# Nanobody substitutions against a Streptomyces Mrr domain protein

The target is a type IV restriction endonuclease Mrr domain-containing protein from Streptomyces, possibly a single domain of it.

Target sequence: MYASVDDVITALGRGGFDCKVTLRNENKFGSDATCEVQHRQTTVYNKISVLSTSRFSRDEVGDSIATGRRAYGQTFVAAGNWFIWVSPSVYAHDMAAALPGSVVLEPLPLKEK

Starting nanobody, numbered sequentially like the target: QVQLVESGGGLVQPGRSLRLSCAASGYTLRGNFVAWYRQAPGKQRELVASITLYDITRYADSVKGRFTISRDNGKNTVYLQMNSLKPEDTAVYYCNVFILPYWGQGTQVTVSS

Predicted complex (target, then binder):
Amino acid sequence: MYASVDDVITALGRGGFDCKVTLRNENKFGSDATCEVQHRQTTVYNKISVLSTSRFSRDEVGDSIATGRRAYGQTFVAAGNWFIWVSPSVYAHDMAAALPGSVVLEPLPLKEK
Amino acid sequence: QVQLVESGGGLVQPGRSLRLSCAASGYTLRGNFVAWYRQAPGKQRELVASITLYDITRYADSVKGRFTISRDNGKNTVYLQMNSLKPEDTAVYYCNVFILPYWGQGTQVTVSS
């Protein structure tokens, strides 16, 4: 769906969330950006990651997100080859509403079975 | 080139402390999630502790209250303070940056009388 971090930021903006970038990274595995939204009188942090489709299969993207949910205990908004860490996590559904086709993925327990 | 270097391991008696360091070169740890894992001979690599870009932490139950993960963005370094070490903590300790498939050589921690 989105080819770059800037496409995700633009989509957030169209949904009413002006996400001001504070950090950017780019490498052969993809690109990421941290940006901040002022929402309901609080700062909502977004770390947006867009993974390279030439380096990550769909399953490998899913495995990366699962690591974030399990090892780090965090909430993500995700679709296709991109995902967003949203903090505070209570606002993840608000961010997802601006991003057609996305889902909110809740934390996973550190150990399974 | 991205390189992660773990250091600070050693041979110590039970009840003693060690501080591990994870230093990155060619990559900035600020804005990124970092985790410590460990692997004992014949066992699967397991999560020990993790930290997000805003210092939200998670710990394995076996180390809660004894180990502390922290970061120093000025030194581009993440630490693992290990107190009250037990023989069960004997393992090679690795750090890893979320999404990146880079692993260092690890640092050996041996807890024995």

All structures and binding effects here are model predictions, and experiments might show something different.

1. The first mutant is T52→L/R58→P, both in CDR2. T52 rests against the target's Q74, while R58 hydrogen-bonds to the backbone of target R70 and L108 and touches G73 and L110. With this pair, the binder is predicted to rank far below the starting design, which remains the incumbent. L52 still reaches Q74, but P58 has no lasting contact, and the binder's S50 loses its hydrogen bond to target A71. Proline has neither arginine's reach nor its hydrogen-bond donors, making it the likelier culprit.

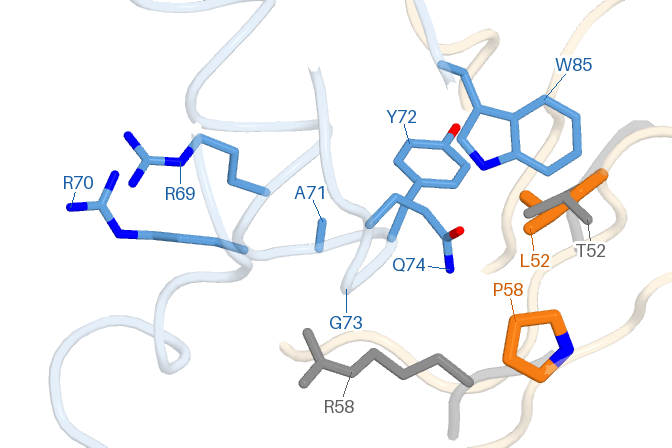
R58→P and T52→L near target R70, G73 and Q74, with old side chains in gray, new ones in orange and target residues in blue. Here and below, any dashes link polar atoms that lie close in one sampled model; the description keeps to bonds found in a majority of the models.

2. Next comes Y54→N/I99→L. Y54, in CDR2, lies against the target's Y45 and W85, and I99, in CDR3, touches target L51, F56 and F83. Introducing these substitutions is expected to raise binding, and the mutant becomes the incumbent. N54 stays beside W85 and adds a hydrogen bond to target S87, while L99 keeps F83 and now meets S64. The new polar contact and leucine's different branching could each help, and the credit cannot be divided.

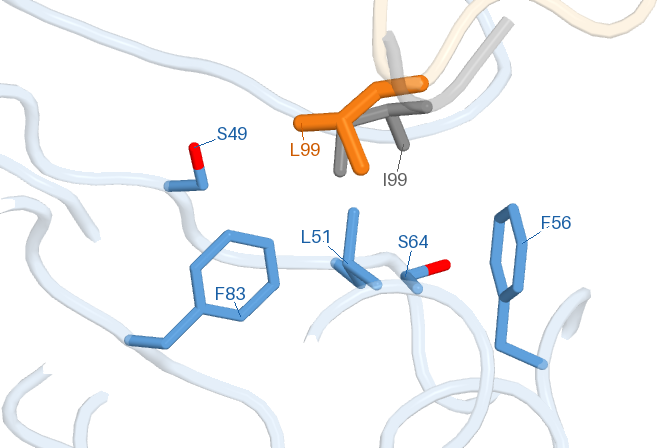
I99→L among target L51, F56, S64 and F83.

3. In T52→F/P101→G, T52 gives up its place beside the target's Q74 to a ring, and CDR3 loses a proline that has been seen against target F29. Predicted affinity is severely compromised, so the incumbent stays. The mutant has no reliable modelled placement on the target. Phenylalanine may crowd the site, or glycine may loosen the loop, but there are no dependable contacts to decide between them.

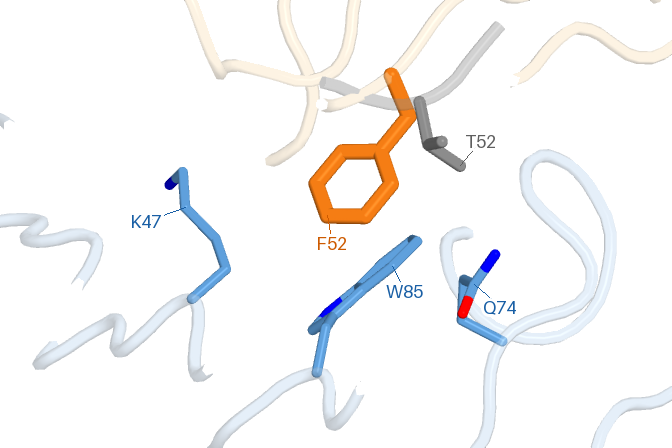
T52→F with target K47, Q74 and W85.

4. Y27→R/F98→Y changes CDR1 and CDR3. Y27 only grazes the target's N25, whereas F98 nestles among helix residues S64, T67, G68 and Y72 and strand residues F76 and F83 of the target. For binding, the pair is predicted to be beneficial, and it joins N54 and L99 in the new incumbent. Y98 keeps most of the ring's neighbors and hydrogen-bonds to the S64 backbone. R27 settles against N25 and bonds to the backbone of target E26, and the binder's F33 picks up target K47. Both new side chains give a donor to a backbone partner, so either may contribute.

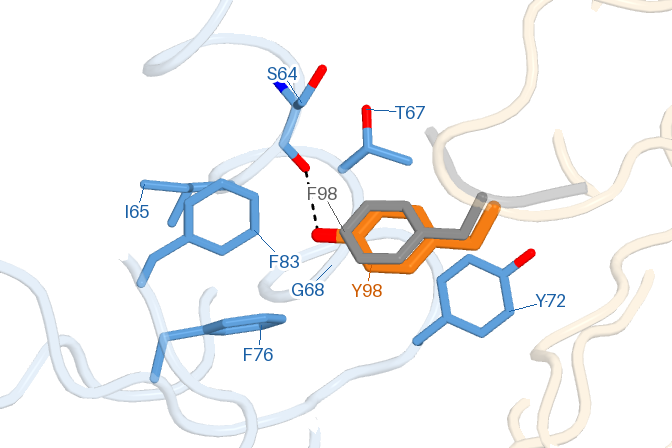
F98→Y surrounded by target S64, T67, G68, Y72, F76 and F83.

5. R27→K/R58→L replaces the arginine beside the target's N25 and E26 and the one bonded to the target backbone at R70 and L108. The computed outcome is a greatly destabilized complex, and the mutant is dropped. No trustworthy binding pose emerges. Lysine keeps the charge at 27, but leucine can make no side-chain hydrogen bonds at 58, which suggests the heavier loss is there.

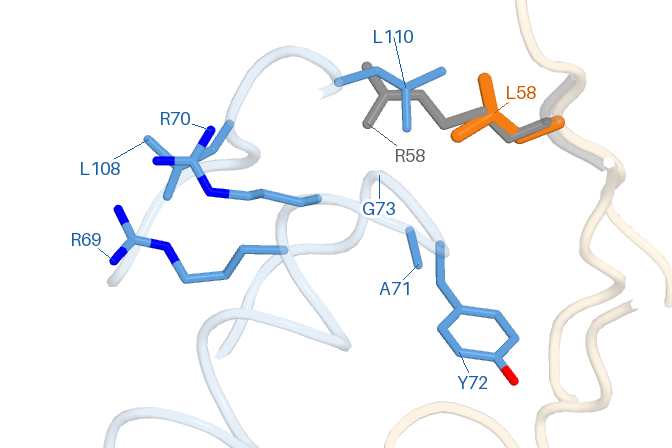
R58→L near target R70, G73, L108 and L110, with the mutant laid onto the earlier design's pose.

6. The next pair is F33→M/N54→Q. F33, in CDR1, sits among the target's K47, Y72 and W85, and in the incumbent N54 touches target Y45 and W85 while bonding to S87. The pair seems to diminish predicted affinity sharply and is not kept. M33 holds Y72 and W85 but trades K47 for Q74, and Q54 keeps the S87 bond but leaves W85. These shifts look modest for so large a drop, though a flexible methionine may fit between aromatic residues less well than a flat ring.

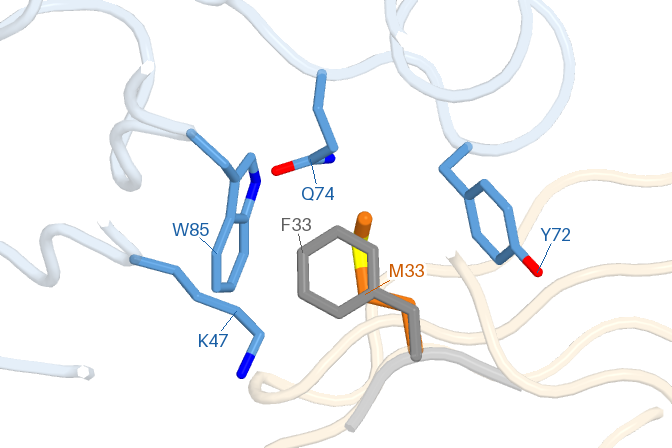
F33→M with target K47, Y72, Q74 and W85.

7. N54→I/L99→I puts isoleucine at both sites. N54 supplies the bond to target S87. In the incumbent, L99 touches target N27, F29 and F83 and makes a backbone-to-backbone hydrogen bond with K28. With these substitutions, the binder is predicted to rank below the incumbent. I54 keeps Y45 and W85 but cannot bond to S87, and I99 retains only F83. The binder's R27 also lets go of N25 and E26, so the cost may include a weaker hold along the target's N25 to F29 stretch.

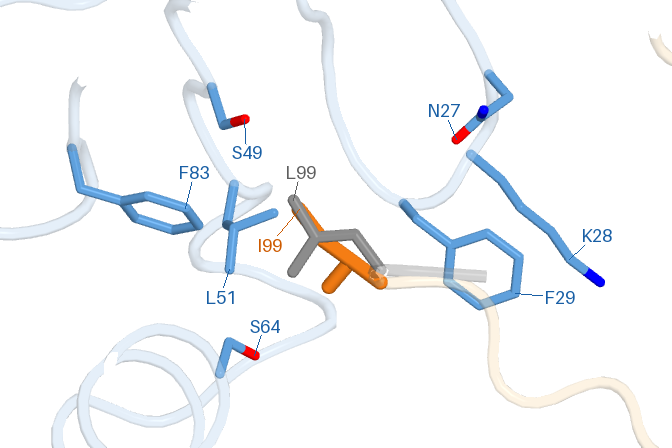
L99→I near target N27, K28, F29 and F83.

8. I51→F/Y98→H alters I51, which only brushes the target's Y72, and Y98, which lies along the target helix and bonds to the S64 backbone. Introducing them is expected to lower binding greatly, leaving the incumbent in place. The mutant's position on the target is uncertain. The smaller, more polar histidine may fill the tyrosine's site poorly, and a bulky residue at 51 may disturb the nanobody's own core.

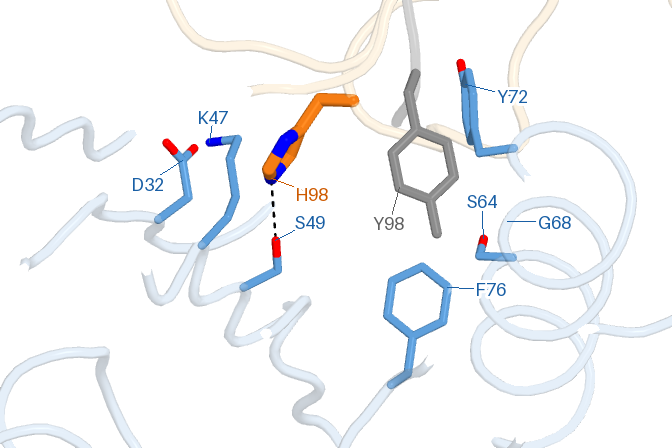
Y98→H with target S64, G68, Y72 and F76.

9. R27→Y/T52→F restores the starting tyrosine where R27 engages the target's N25 and E26, and again enlarges T52 beside target Q74. Predicted affinity is heavily compromised, and neither substitution is kept. Y27 touches N25 without the E26 bond. F52 lies against target K47 and W85, the binder's F33 exchanges K47 for Q74, and its A35 loses a backbone hydrogen bond to target Y72. Despite some fresh contacts, the added ring appears to upset the arrangement around F33.

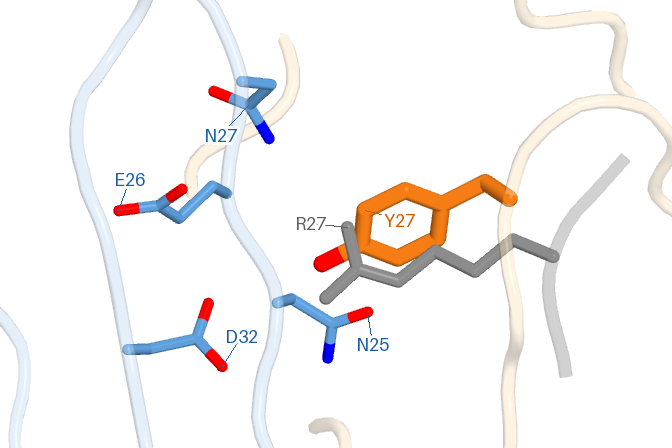
R27→Y beside target N25, E26 and N27.

10. F33→L/V34→W changes neighbors in CDR1. F33 contacts the target's K47, Y72 and W85, while V34 hardly meets Y72. For binding, the pair is predicted to be strongly detrimental, and the incumbent stands. No convincing complex is modelled. Losing the ring at 33 could be responsible, as could forcing tryptophan into a position that usually faces the nanobody's interior.

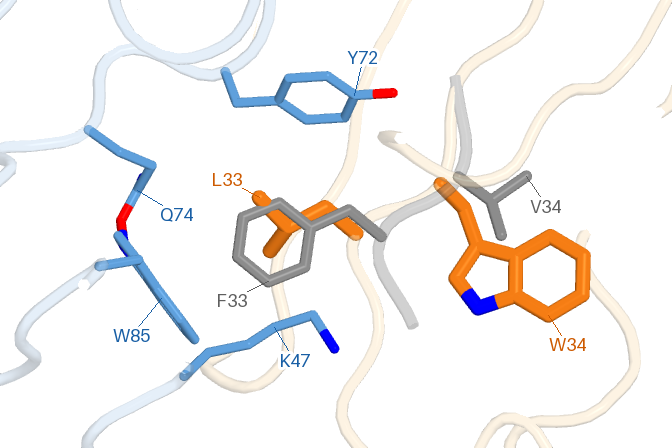
F33→L and V34→W with target K47, Y72, Q74 and W85.

11. In L53→N/L99→M, the outgoing L53 rests on the target's Y45 and W85, and L99 links the target's N27 to F29 loop with F83. The modelled complex is much less stable, so the mutant is set aside. N53 keeps only W85. M99 leaves the loop and its K28 bond for target I65, G68, F76 and F83, and the binder's R27 loses contact with N25. Methionine's new neighbors may not repay the lost loop contacts, and asparagine offers the aromatic patch less hydrophobic surface than leucine.

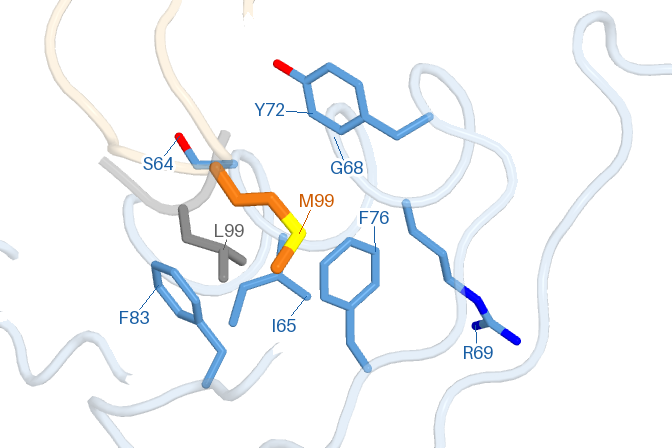
L99→M near target I65, G68, F76 and F83, with the old binder laid onto the new pose.

12. N54→V/R58→K swaps the asparagine bonded to target S87 and the arginine bonded to the target backbone at R70 and L108. The pair seems to cut predicted affinity steeply and is discarded. The mutant finds no dependable docking position. Valine cannot bond to S87, and lysine keeps the positive charge but lacks the broad guanidinium group that can bridge separate carbonyls. Charge alone may be insufficient at 58, though the valine clouds that reading.

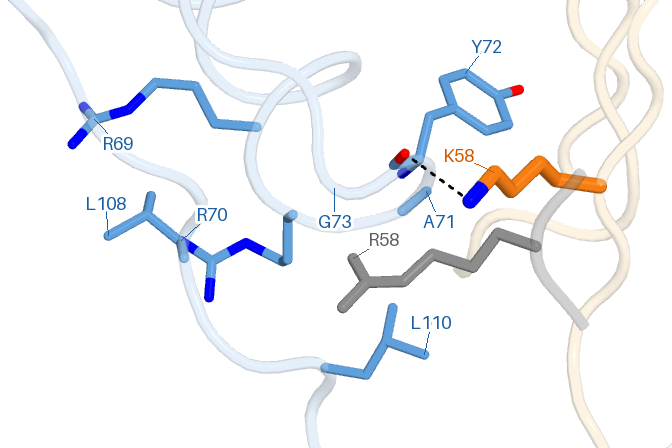
R58→K with target R70, G73, L108 and L110.

13. F33→L/L99→Y removes the ring beside the target's K47, Y72 and W85 and adds one where L99 meets target N27, K28, F29 and F83. With this pair, the binder is predicted to rank far below the incumbent. Its placement is too uncertain for contacts to explain why. Leucine at 33 is shared with mutant 10, which casts suspicion on it without clearing the tyrosine.

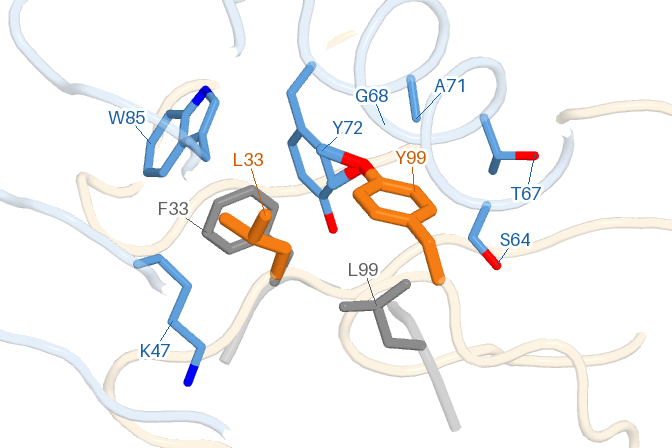
L99→Y and F33→L with target K47, S64, G68, Y72 and W85.

14. S50→Q/R58→D changes CDR2 near the end of a target helix. S50 bonds to the backbone of target A71 and touches Y72, and R58 bonds to the backbone of R70 and L108. Introducing the pair is expected to reduce binding drastically, so the incumbent stays. No credible pose results. Aspartate is a poor partner for the carbonyls that gather partial negative charge at a helix's C-terminal end, and glutamine may be too long for serine's spot.

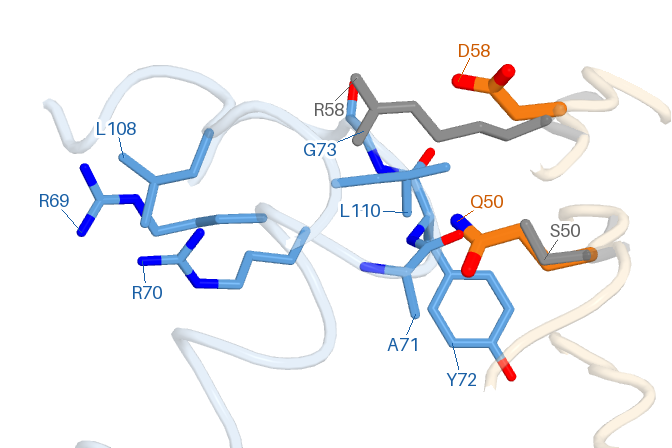
R58→D and S50→Q near target R70, A71, Y72 and L108, with the mutant laid onto the earlier design's pose.

15. A35→Y/L99→Y installs tyrosine at both sites. A35, in CDR1, sits against the target's Y72 and hydrogen-bonds to it through its own backbone, while L99 holds the target loop around K28. Predicted affinity is badly compromised, and the mutant is not carried forward. Y35 touches target T67, A71 and Y72 but lacks that bond. Y99 meets target F29, S49, L51 and F83 and bonds to D32 instead of K28. The binder's R27 trades its E26 bond for a salt bridge to D32, close to the like charge of target K47, and L53 and N54 both leave Y45. The extra bulk probably shifts the binder off its better fit.

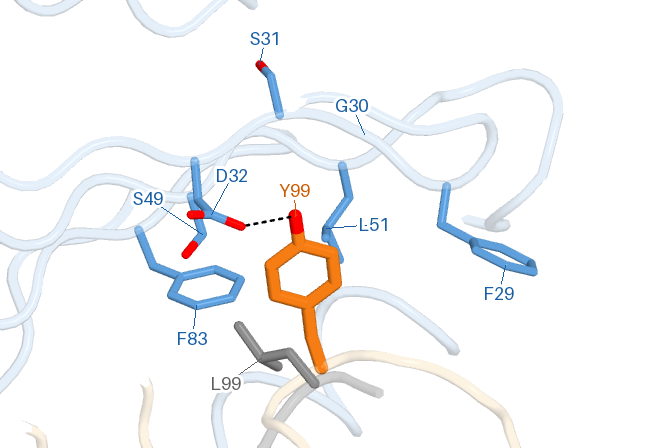
L99→Y among target F29, D32, S49, L51 and F83.

16. Y98→F/L99→G removes the hydroxyl that bonds to the target's S64 backbone and the side chain that touches target N27, F29 and F83. For binding, the pair is predicted to be detrimental, and the incumbent holds. F98 keeps the ring's contacts and regains F83 but loses the hydrogen bond, while G99 makes no consistent contact. A new salt bridge from the binder's R27 to target D32 apparently does not make up for these losses.

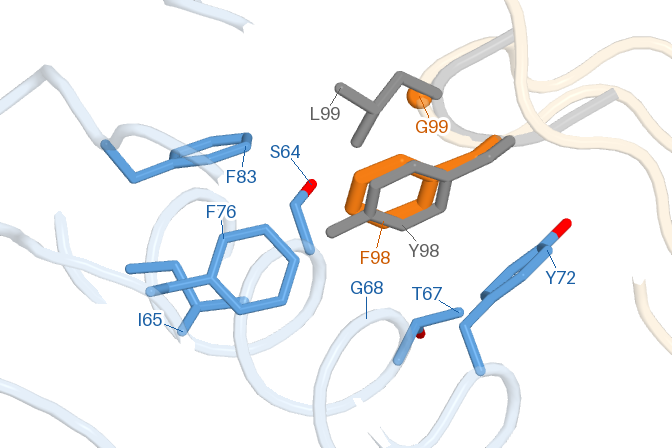
Y98→F and L99→G with target S64, T67, G68, Y72, F76 and F83.

The best design overall is mutant 4, carrying Y27→R/Y54→N/F98→Y/I99→L. It is predicted to bind far better than the starting nanobody, with a confidently modelled interface.

Final sequence: QVQLVESGGGLVQPGRSLRLSCAASGRTLRGNFVAWYRQAPGKQRELVASITLNDITRYADSVKGRFTISRDNGKNTVYLQMNSLKPEDTAVYYCNVYLLPYWGQGTQVTVSS

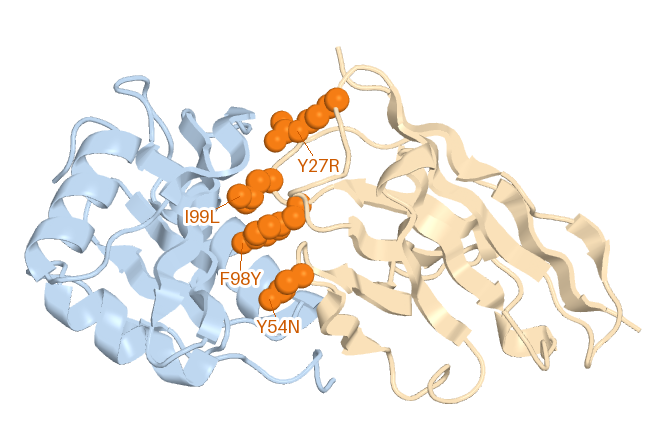
The final complex, with the target in pale blue, the binder in pale orange and the side chains that differ from the start as orange spheres.

What does this target want? Every substitution came paired with another, so individual preferences are inferences. The predictions favor aromatic rings on either side of the target's Y72: the binder's F33, which also meets K47 and W85, and Y98, whose hydroxyl reaches the S64 backbone. They favor leucine at 99, spanning target F29 and F83 with a backbone bond to K28, and leucine at 53 against target Y45 and W85.

Around that core, the predictions favor well-placed hydrogen-bonding side chains: R58 for the target backbone at R70 and L108, R27 for the E26 backbone, and N54 for S87. They also favor keeping A35, S50 and T52 small where the binder comes close to target A71, Y72 and Q74.

The changes to avoid, by these predictions, are replacing R58, even with lysine, removing the ring at 33, and adding bulk at 34, 35 or 50 through 52. New contacts offer little when they displace the ones that hold the binder in position.